# Mutations in a minibinder against a Hymenobacter STAS/SEC14 domain-containing protein

Target sequence: MNAFLPVSSATRLLHLPDAHGALLADFDFYPEHDLLHVSWHGHLTAEAVVRGAKAGMQLFANGTLPRRLLSNHQAVTGEWGEALPWLHYEWLPEASARGVRVLAHVLAHGTASQLINFPGGHEFVAAITHGLGARSFRHAESALQWLAQR

Starting binder sequence: MSERSRRRREYLLRILARGRALPQRGKIAALRRFLQDNADELRRRRGQKTLDRLFDDVDAAEADPDPNDPDTDGNLDFIFGYLSFLVQRAPDDD

Predicted structure:
Amino acid sequence: MNAFLPVSSATRLLHLPDAHGALLADFDFYPEHDLLHVSWHGHLTAEAVVRGAKAGMQLFANGTLPRRLLSNHQAVTGEWGEALPWLHYEWLPEASARGVRVLAHVLAHGTASQLINFPGGHEFVAAITHGLGARSFRHAESALQWLAQR
Amino acid sequence: MSERSRRRREYLLRILARGRALPQRGKIAALRRFLQDNADELRRRRGQKTLDRLFDDVDAAEADPDPNDPDTDGNLDFIFGYLSFLVQRAPDDD
Repeated sequence: MNAFLPVSSATRLLHLPDAHGALLADFDFYPEHDLLHVSWHGHLTAEAVVRGAKAGMQLFANGTLPRRLLSNHQAVTGEWGEALPWLHYEWLPEASARGVRVLAHVLAHGTASQLINFPGGHEFVAAITHGLGARSFRHAESALQWLAQR
Repeated sequence: MSERSRRRREYLLRILARGRALPQRGKIAALRRFLQDNADELRRRRGQKTLDRLFDDVDAAEADPDPNDPDTDGNLDFIFGYLSFLVQRAPDDD
């Protein structure tokens, strides 16, 4: 059961297509929980992740970002680990400065729970823990339960 | 993009790829030289704060007494990855 469902309504802020017009990511904002839920789709690449992260930052212009971020990769294929250095050096300082405090990452179906086992993945997890709390999950429900306690 | 800009981008990517293939102490030396040689462009493109952080991260890697520390090696690979990403997206792609 999603801990946010009974009292929450989401506002769809963005339906982001990939370069071919297929769905890349949906951005749903839950204001009552200060939560941005990003649902990724299709074949994900490092370029796609960077493009989506930039789009997310622009949704709130230069204002405060939601405290809680859920990045849901359950429905994707592909490898995006080459985006990790960009996320570390550009996304993380900006997100942290603009108010993001916790990040839940839901892993792609069939992927081992191994973000920290990507080349550079444990360095990324260590860095974002230094700037904001982060954790990976196999299921969105577990991620939402964790986010509700933060 | 001019042919000179393309050749410079290819040259810089080659320098980064060669440095990334070195042992840890060689990686440190290659990164420090790259940052020094390109400091003005990096400052202009990403600001002084980012440039300072990159130098600080190289300094932290150099301070590690273990020349084969996999955590430090991974941190250096992150720096190479970021610089490569920036060079690939040179100004005429902006």

All structures and binding outcomes here were predicted by computation, and none was measured.

## Design 1: R89→H

The mutation R89→H, in helix 4 of the binder, had a neutral predicted effect. Arginine had sat near the like-charged K54 of the target, whereas histidine lay against target E47 and hydrogen-bonded to it. This apparently better pairing brought no advantage, so the starting binder remained the template, the best design so far and the basis for further mutation.

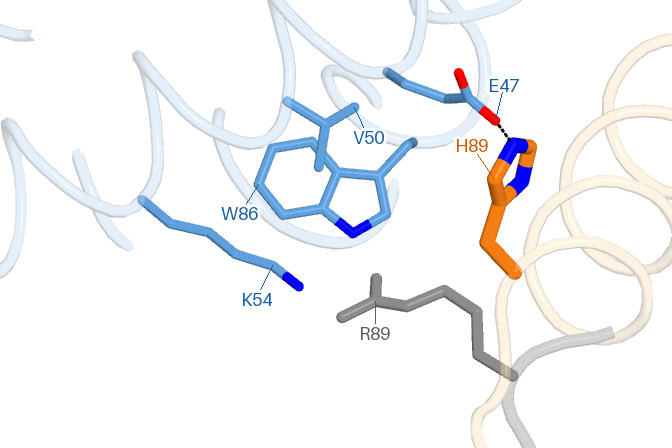
R89→H, with the old side chain in gray, the new one in orange, and target residues E47, V50, K54 and W86 in blue. Throughout, dashed lines are the polar contacts of just the one model drawn; only those that persist from model to model count as bonds in the text.

## Design 2: R46→F, R53→W and Y82→M

Together, R46→F, R53→W and Y82→M had a strongly negative predicted effect. In the template, R46 of helix 2 formed a salt bridge with target E90, and R53 of helix 3 hydrogen-bonded to target H88. Y82 of helix 4 lay across target P85, W86, Y89 and E90, hydrogen-bonding to the last. The variant could not be placed reliably, perhaps because its hydrophobic replacements could not reproduce these polar interactions.

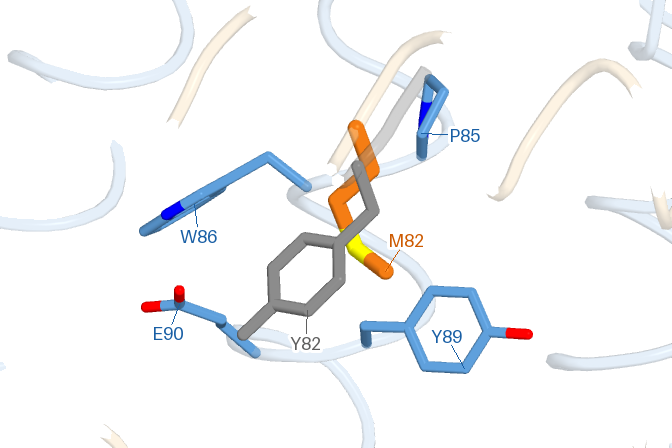
Y82→M, overlaid on the template's pose beside target P85, W86, Y89 and E90.

## Design 3: R53→E and L54→H

The predicted effect of R53→E with L54→H was also strongly negative. Both original helix 3 residues had rested against target Y89, and no dependable binding mode emerged without them. Reversing a charge near an acidic stretch of the target, or making the leucine site more polar, could have been responsible.

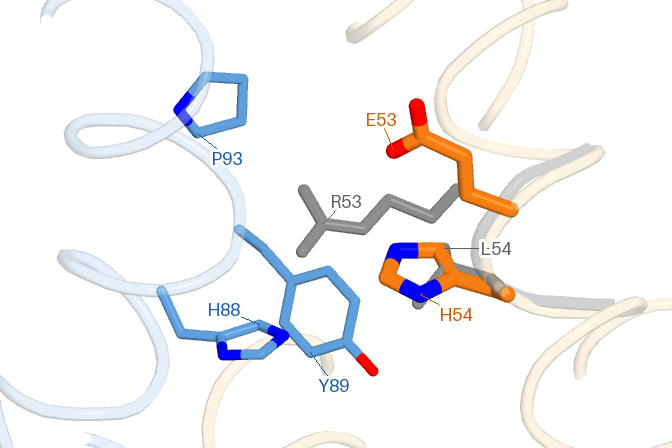
R53→E and L54→H, superimposed on the template's pose near target H88, Y89 and P93.

## Design 4: F78→I, I79→L and G81→A

Combining F78→I, I79→L and G81→A in helix 4 gave a negative predicted effect. Binder position 78 exchanged target L84, P85 and G120 for Y89 and E123, while retaining H88 and F124. Binder L79 still met target Y89, and the new methyl group at 81 reached target P85 and F124. Elsewhere, binder R53 lost its hydrogen bond to target H88, suggesting that the new packing unsettled neighboring interactions.

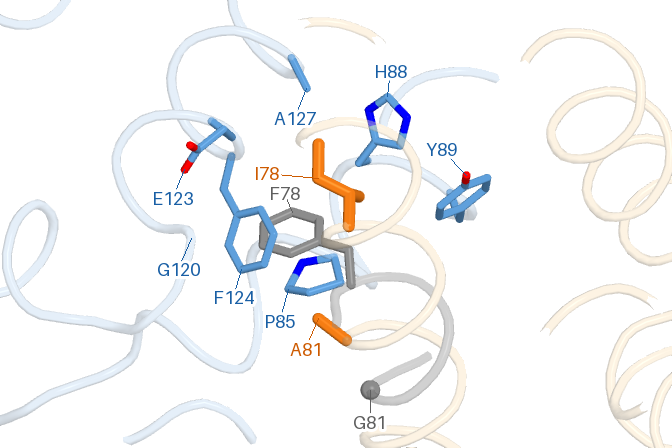
F78→I and G81→A among target residues including P85, H88, Y89 and F124.

## Design 5: N75→D and Y82→I

For N75→D with Y82→I, the predicted effect was strongly negative. The complex was too uncertain to assign new contacts. Binder N75 had touched target E123, which an aspartate might repel, and isoleucine at 82 lacked both the ring and the hydroxyl with which tyrosine had engaged the target.

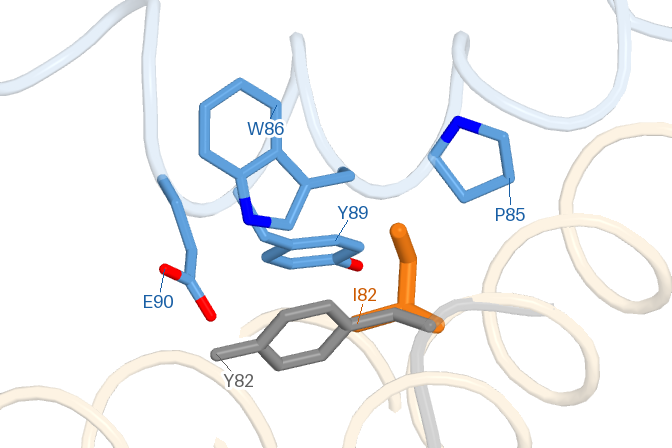
Y82→I, placed on the template's pose with target P85, W86, Y89 and E90.

## Design 6: F78→Y

Alone, F78→Y was neutral in its predicted effect. Tyrosine kept the contacts with target L84, P85 and H88 but gave up G120 and F124, which suggested that those two were dispensable here. The template kept its phenylalanine.

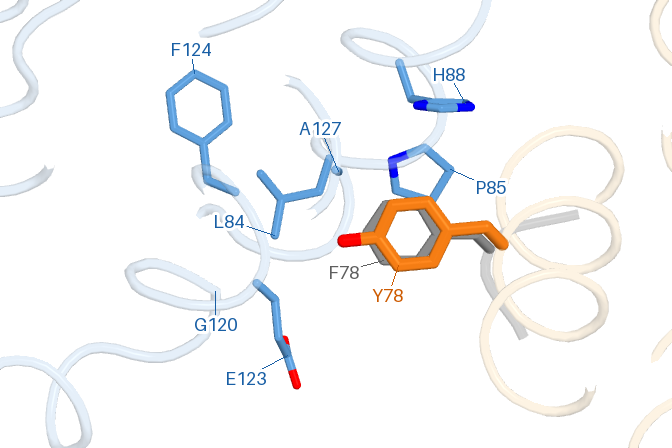
F78→Y with target residues including L84, P85, H88, G120 and F124.

## Design 7: R46→H, F78→L and I79→V

A strongly positive predicted effect followed from R46→H, F78→L and I79→V, and this design became the template. Binder position 46 lost its salt bridge to target E90, L78 retained target L84, P85 and H88, and V79 only grazed target Y89. Meanwhile, binder R53 gained a hydrogen bond to the backbone of target Y89, and binder D77 reached target P119. Smaller side chains may have let the helices settle more favorably, although no single mutation could be credited.

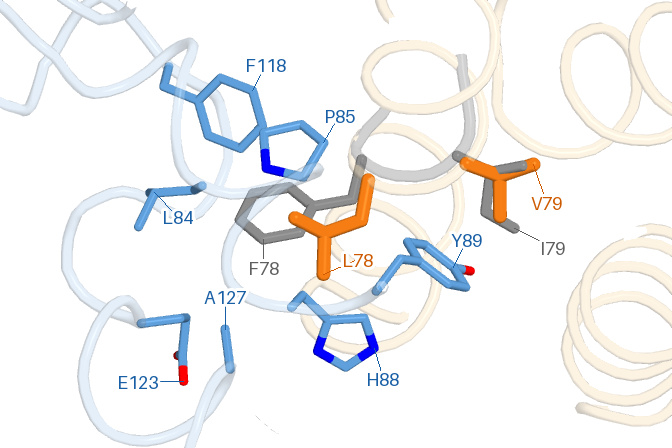
F78→L and I79→V beside target residues including L84, P85, H88 and Y89.

## Design 8: D57→F, D77→I and L78→N

On the new template, D57→F, D77→I and L78→N had a strongly negative predicted effect. No reliable complex was obtained. Phenylalanine could not replace the hydrogen bond from D57, in binder helix 3, to target Y89, and polar asparagine probably suited target L84 and P85 less well than leucine. The part played by binder position 77, formerly against target P119, was unclear.

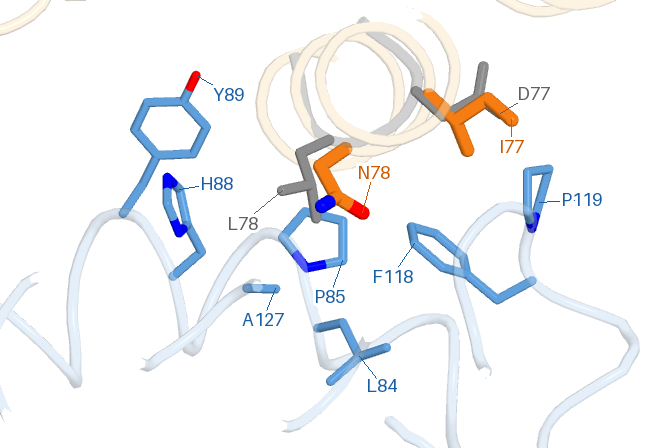
L78→N and D77→I, overlaid on the template's pose near target L84, P85, H88 and P119.

## Design 9: R53→I and G81→L

Pairing R53→I with G81→L produced a strongly negative predicted effect and left the binder's placement uncertain. An isoleucine side chain could not donate arginine's hydrogen bond to the backbone of target Y89. Binder G81 had just brushed target P85, so leucine may have crowded a close approach between the proteins.

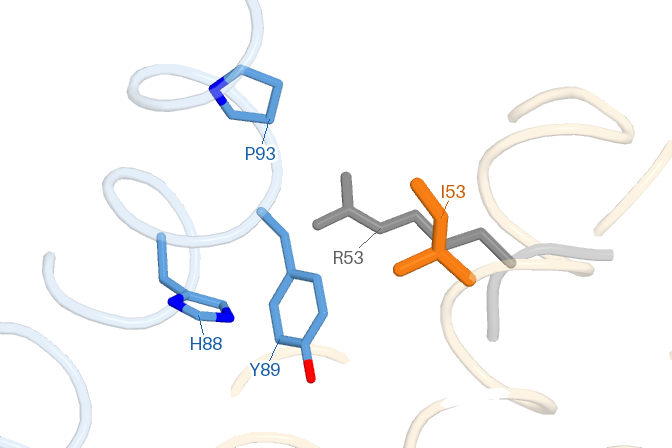
R53→I with target H88, Y89 and P93.

## Design 10: R53→M, D57→T and L78→M

The combination of R53→M, D57→T and L78→M was strongly negative in its predicted effect. It replaced both helix 3 residues that hydrogen-bonded to target Y89, along with the leucine against target L84, P85 and H88. Loss of those bonds was a plausible cause, but there was no trustworthy structure to confirm it.

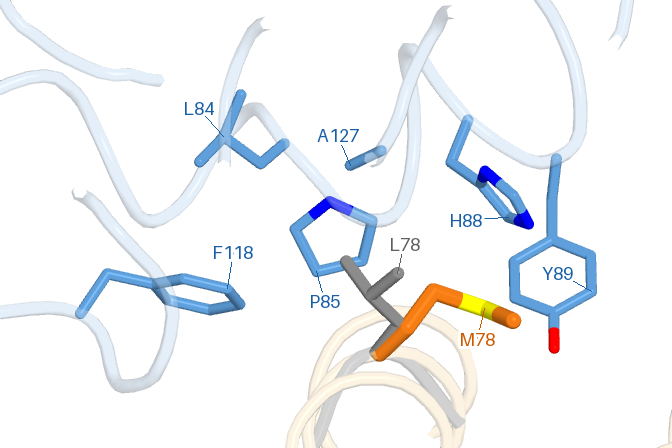
L78→M, superimposed on the template's pose near target L84, P85, H88 and Y89.

## Design 11: R53→W, D77→I and F85→M

With R53→W, D77→I and F85→M, the predicted effect was negative. Binder I77 and M85 preserved the contacts with target P119 and W86, respectively. Tryptophan rested on target P93 but lacked arginine's packing and backbone hydrogen bond at target Y89, a loss that may have contributed.

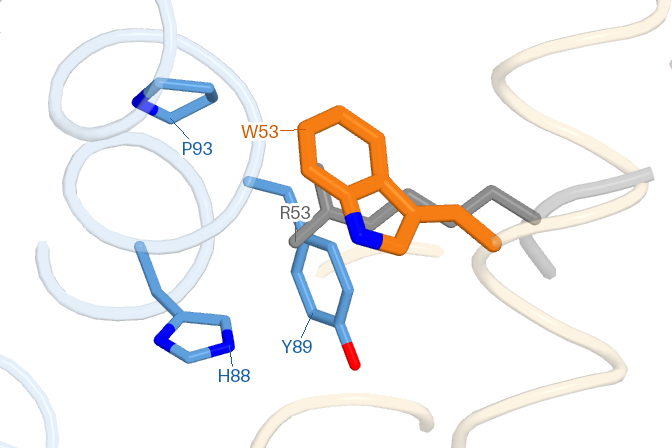
R53→W beside target H88, Y89 and P93.

## Design 12: L86→V

The single mutation L86→V, in helix 4, had a strongly positive predicted effect and was carried into the template. Leucine had only skimmed target E90, and valine made similarly marginal contact with target W86 and E90. Elsewhere, however, binder H46 gained a hydrogen bond to target E90, while binder R53 and V79 settled against target P93 and Y89, respectively. The benefit therefore seemed indirect, with the shorter side chain perhaps allowing a closer fit.

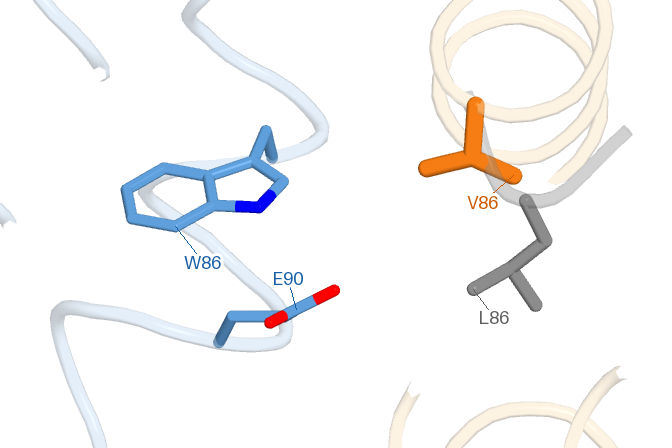
L86→V next to target W86 and E90.

## Design 13: L54→M

The predicted effect of L54→M was neutral, and the template stayed unchanged. Methionine lay against target Y89 as leucine had, suggesting that either hydrophobic side chain could serve there.

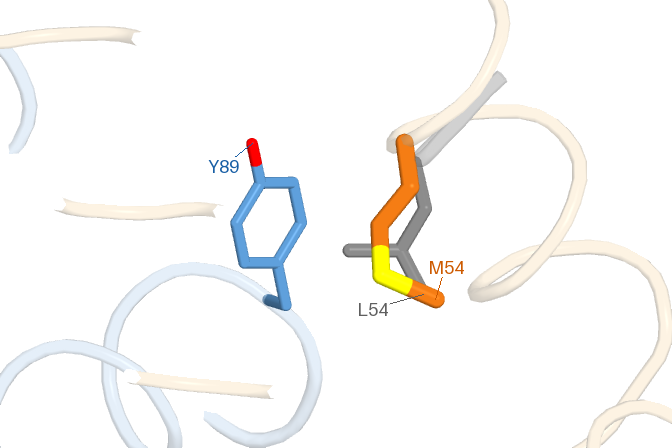
L54→M beside target Y89.

## Design 14: L78→F and F85→Y

Introducing L78→F and F85→Y had a negative predicted effect. Binder position 78 kept target P85 and H88 but traded G120 and E123, which leucine touched in this template, for L84 and P119. Binder position 85 kept target V50 and W86 but lost E82 and A83. The hydrogen bond from binder R53 to the target backbone also disappeared, possibly because the added bulk shifted the binder.

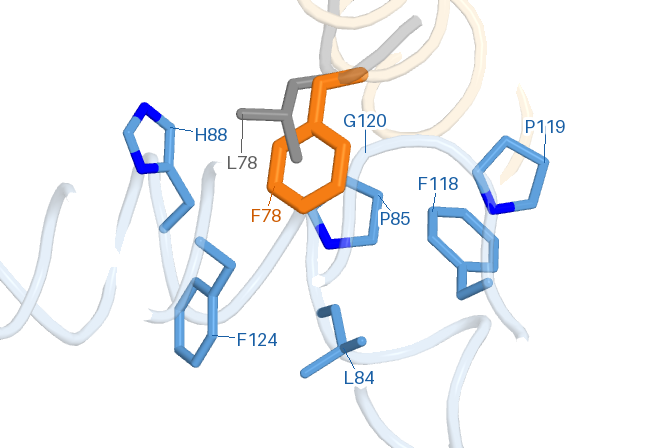
L78→F among target residues including L84, P85, H88 and P119.

## Design 15: L54→I and L78→K

A negative predicted effect accompanied L54→I and L78→K. Binder I54 still touched target Y89. Lysine lay along target P85, H88 and Y89 and hydrogen-bonded to H88, but no longer reached G120 or E123. The cost of partly burying a charge may have outweighed the new bond, though the two mutations were not tested separately.

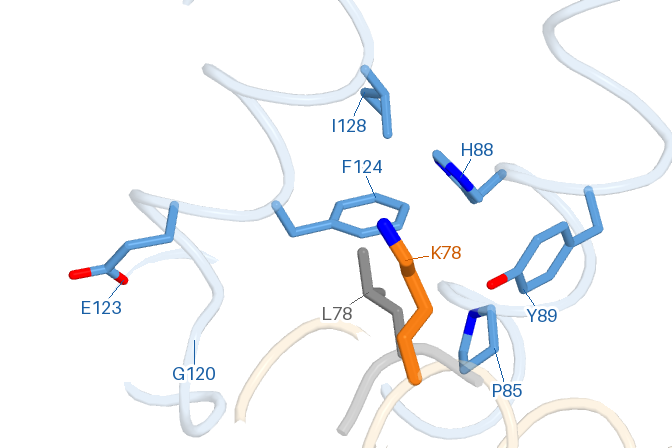
L78→K with target residues including P85, H88, Y89 and E123.

## Design 16: G81→I

By itself, G81→I gave a negative predicted effect. Glycine had scarcely reached target P85, whereas isoleucine pressed against target P85, F118 and P119, and binder D77 lost its contact with P119. As in the other designs that enlarged position 81, extra bulk may have hindered the approach of helix 4.

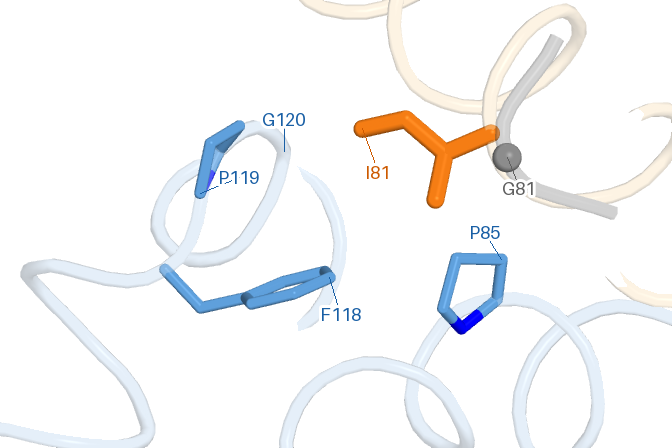
G81→I beside target P85, F118, P119 and G120.

## Design 17: T50→D

For T50→D, in helix 3, the predicted effect was strongly negative. Threonine had made only glancing contact with target Y89 and E90. Aspartate put a negative charge beside that glutamate, making repulsion the likely explanation. A salt bridge that the template formed between binder R89 and target E82 was also lost.

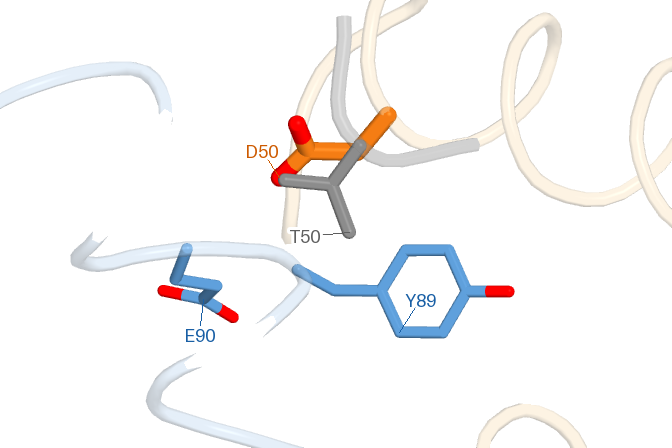
T50→D near target Y89 and E90.

## Design 18: D71→R and S84→D

The helix 4 mutations D71→R and S84→D had a positive predicted effect, and both were kept. Binder D71 had sat near the like-charged E123 of the target, which arginine touched only lightly. Neither serine nor aspartate at 84 made lasting contact with the target. Relief of repulsion was a reasonable explanation, although neither mutation was tested alone.

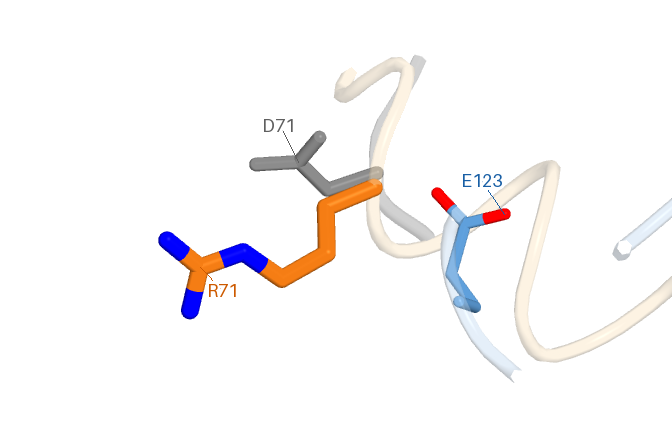
D71→R beside target E123.

## The final design: R46→H, D71→R, F78→L, I79→V, S84→D and L86→V

Design 18 was the best overall, ranking far above the starting binder in predicted binding, and its interface was modelled with confidence.

Final binder sequence: MSERSRRRREYLLRILARGRALPQRGKIAALRRFLQDNADELRRRHGQKTLDRLFDDVDAAEADPDPNDPRTDGNLDLVFGYLDFVVQRAPDDD

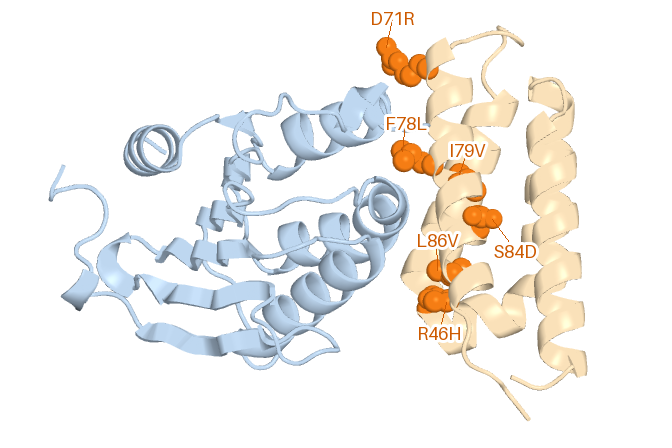
The whole final complex, with the target in pale blue, the binder in pale orange, and side chains that differ from the start as orange spheres.

## What the predictions favored

The predictions favored a binder that enclosed the target's helical stretch from P85 to E90. Binder R53, L54, D57, V79 and Y82 surrounded target Y89, with D57 supplying a hydrogen bond, while binder H46 and Y82 hydrogen-bonded to target E90. Every design that replaced R53, D57 or Y82 fared worse, though always alongside other mutations. Position 54 accepted leucine or methionine.

Along binder helix 4, the preferred pattern combined aromatic Y82 and F85, both against target W86, with compact neighbors: leucine at 78, valine at 79 and 86, and glycine at 81. Single mutations supported the choices at 81 and 86, whereas those at 78 and 79 rested on combinations.

At the edges, the best design placed binder R71 near target E123 and paired binder R89 with target E47 and E82. The predictions argued against acidic residues facing target glutamates, most clearly at binder position 50, and against bulk at position 81, even when it added contacts.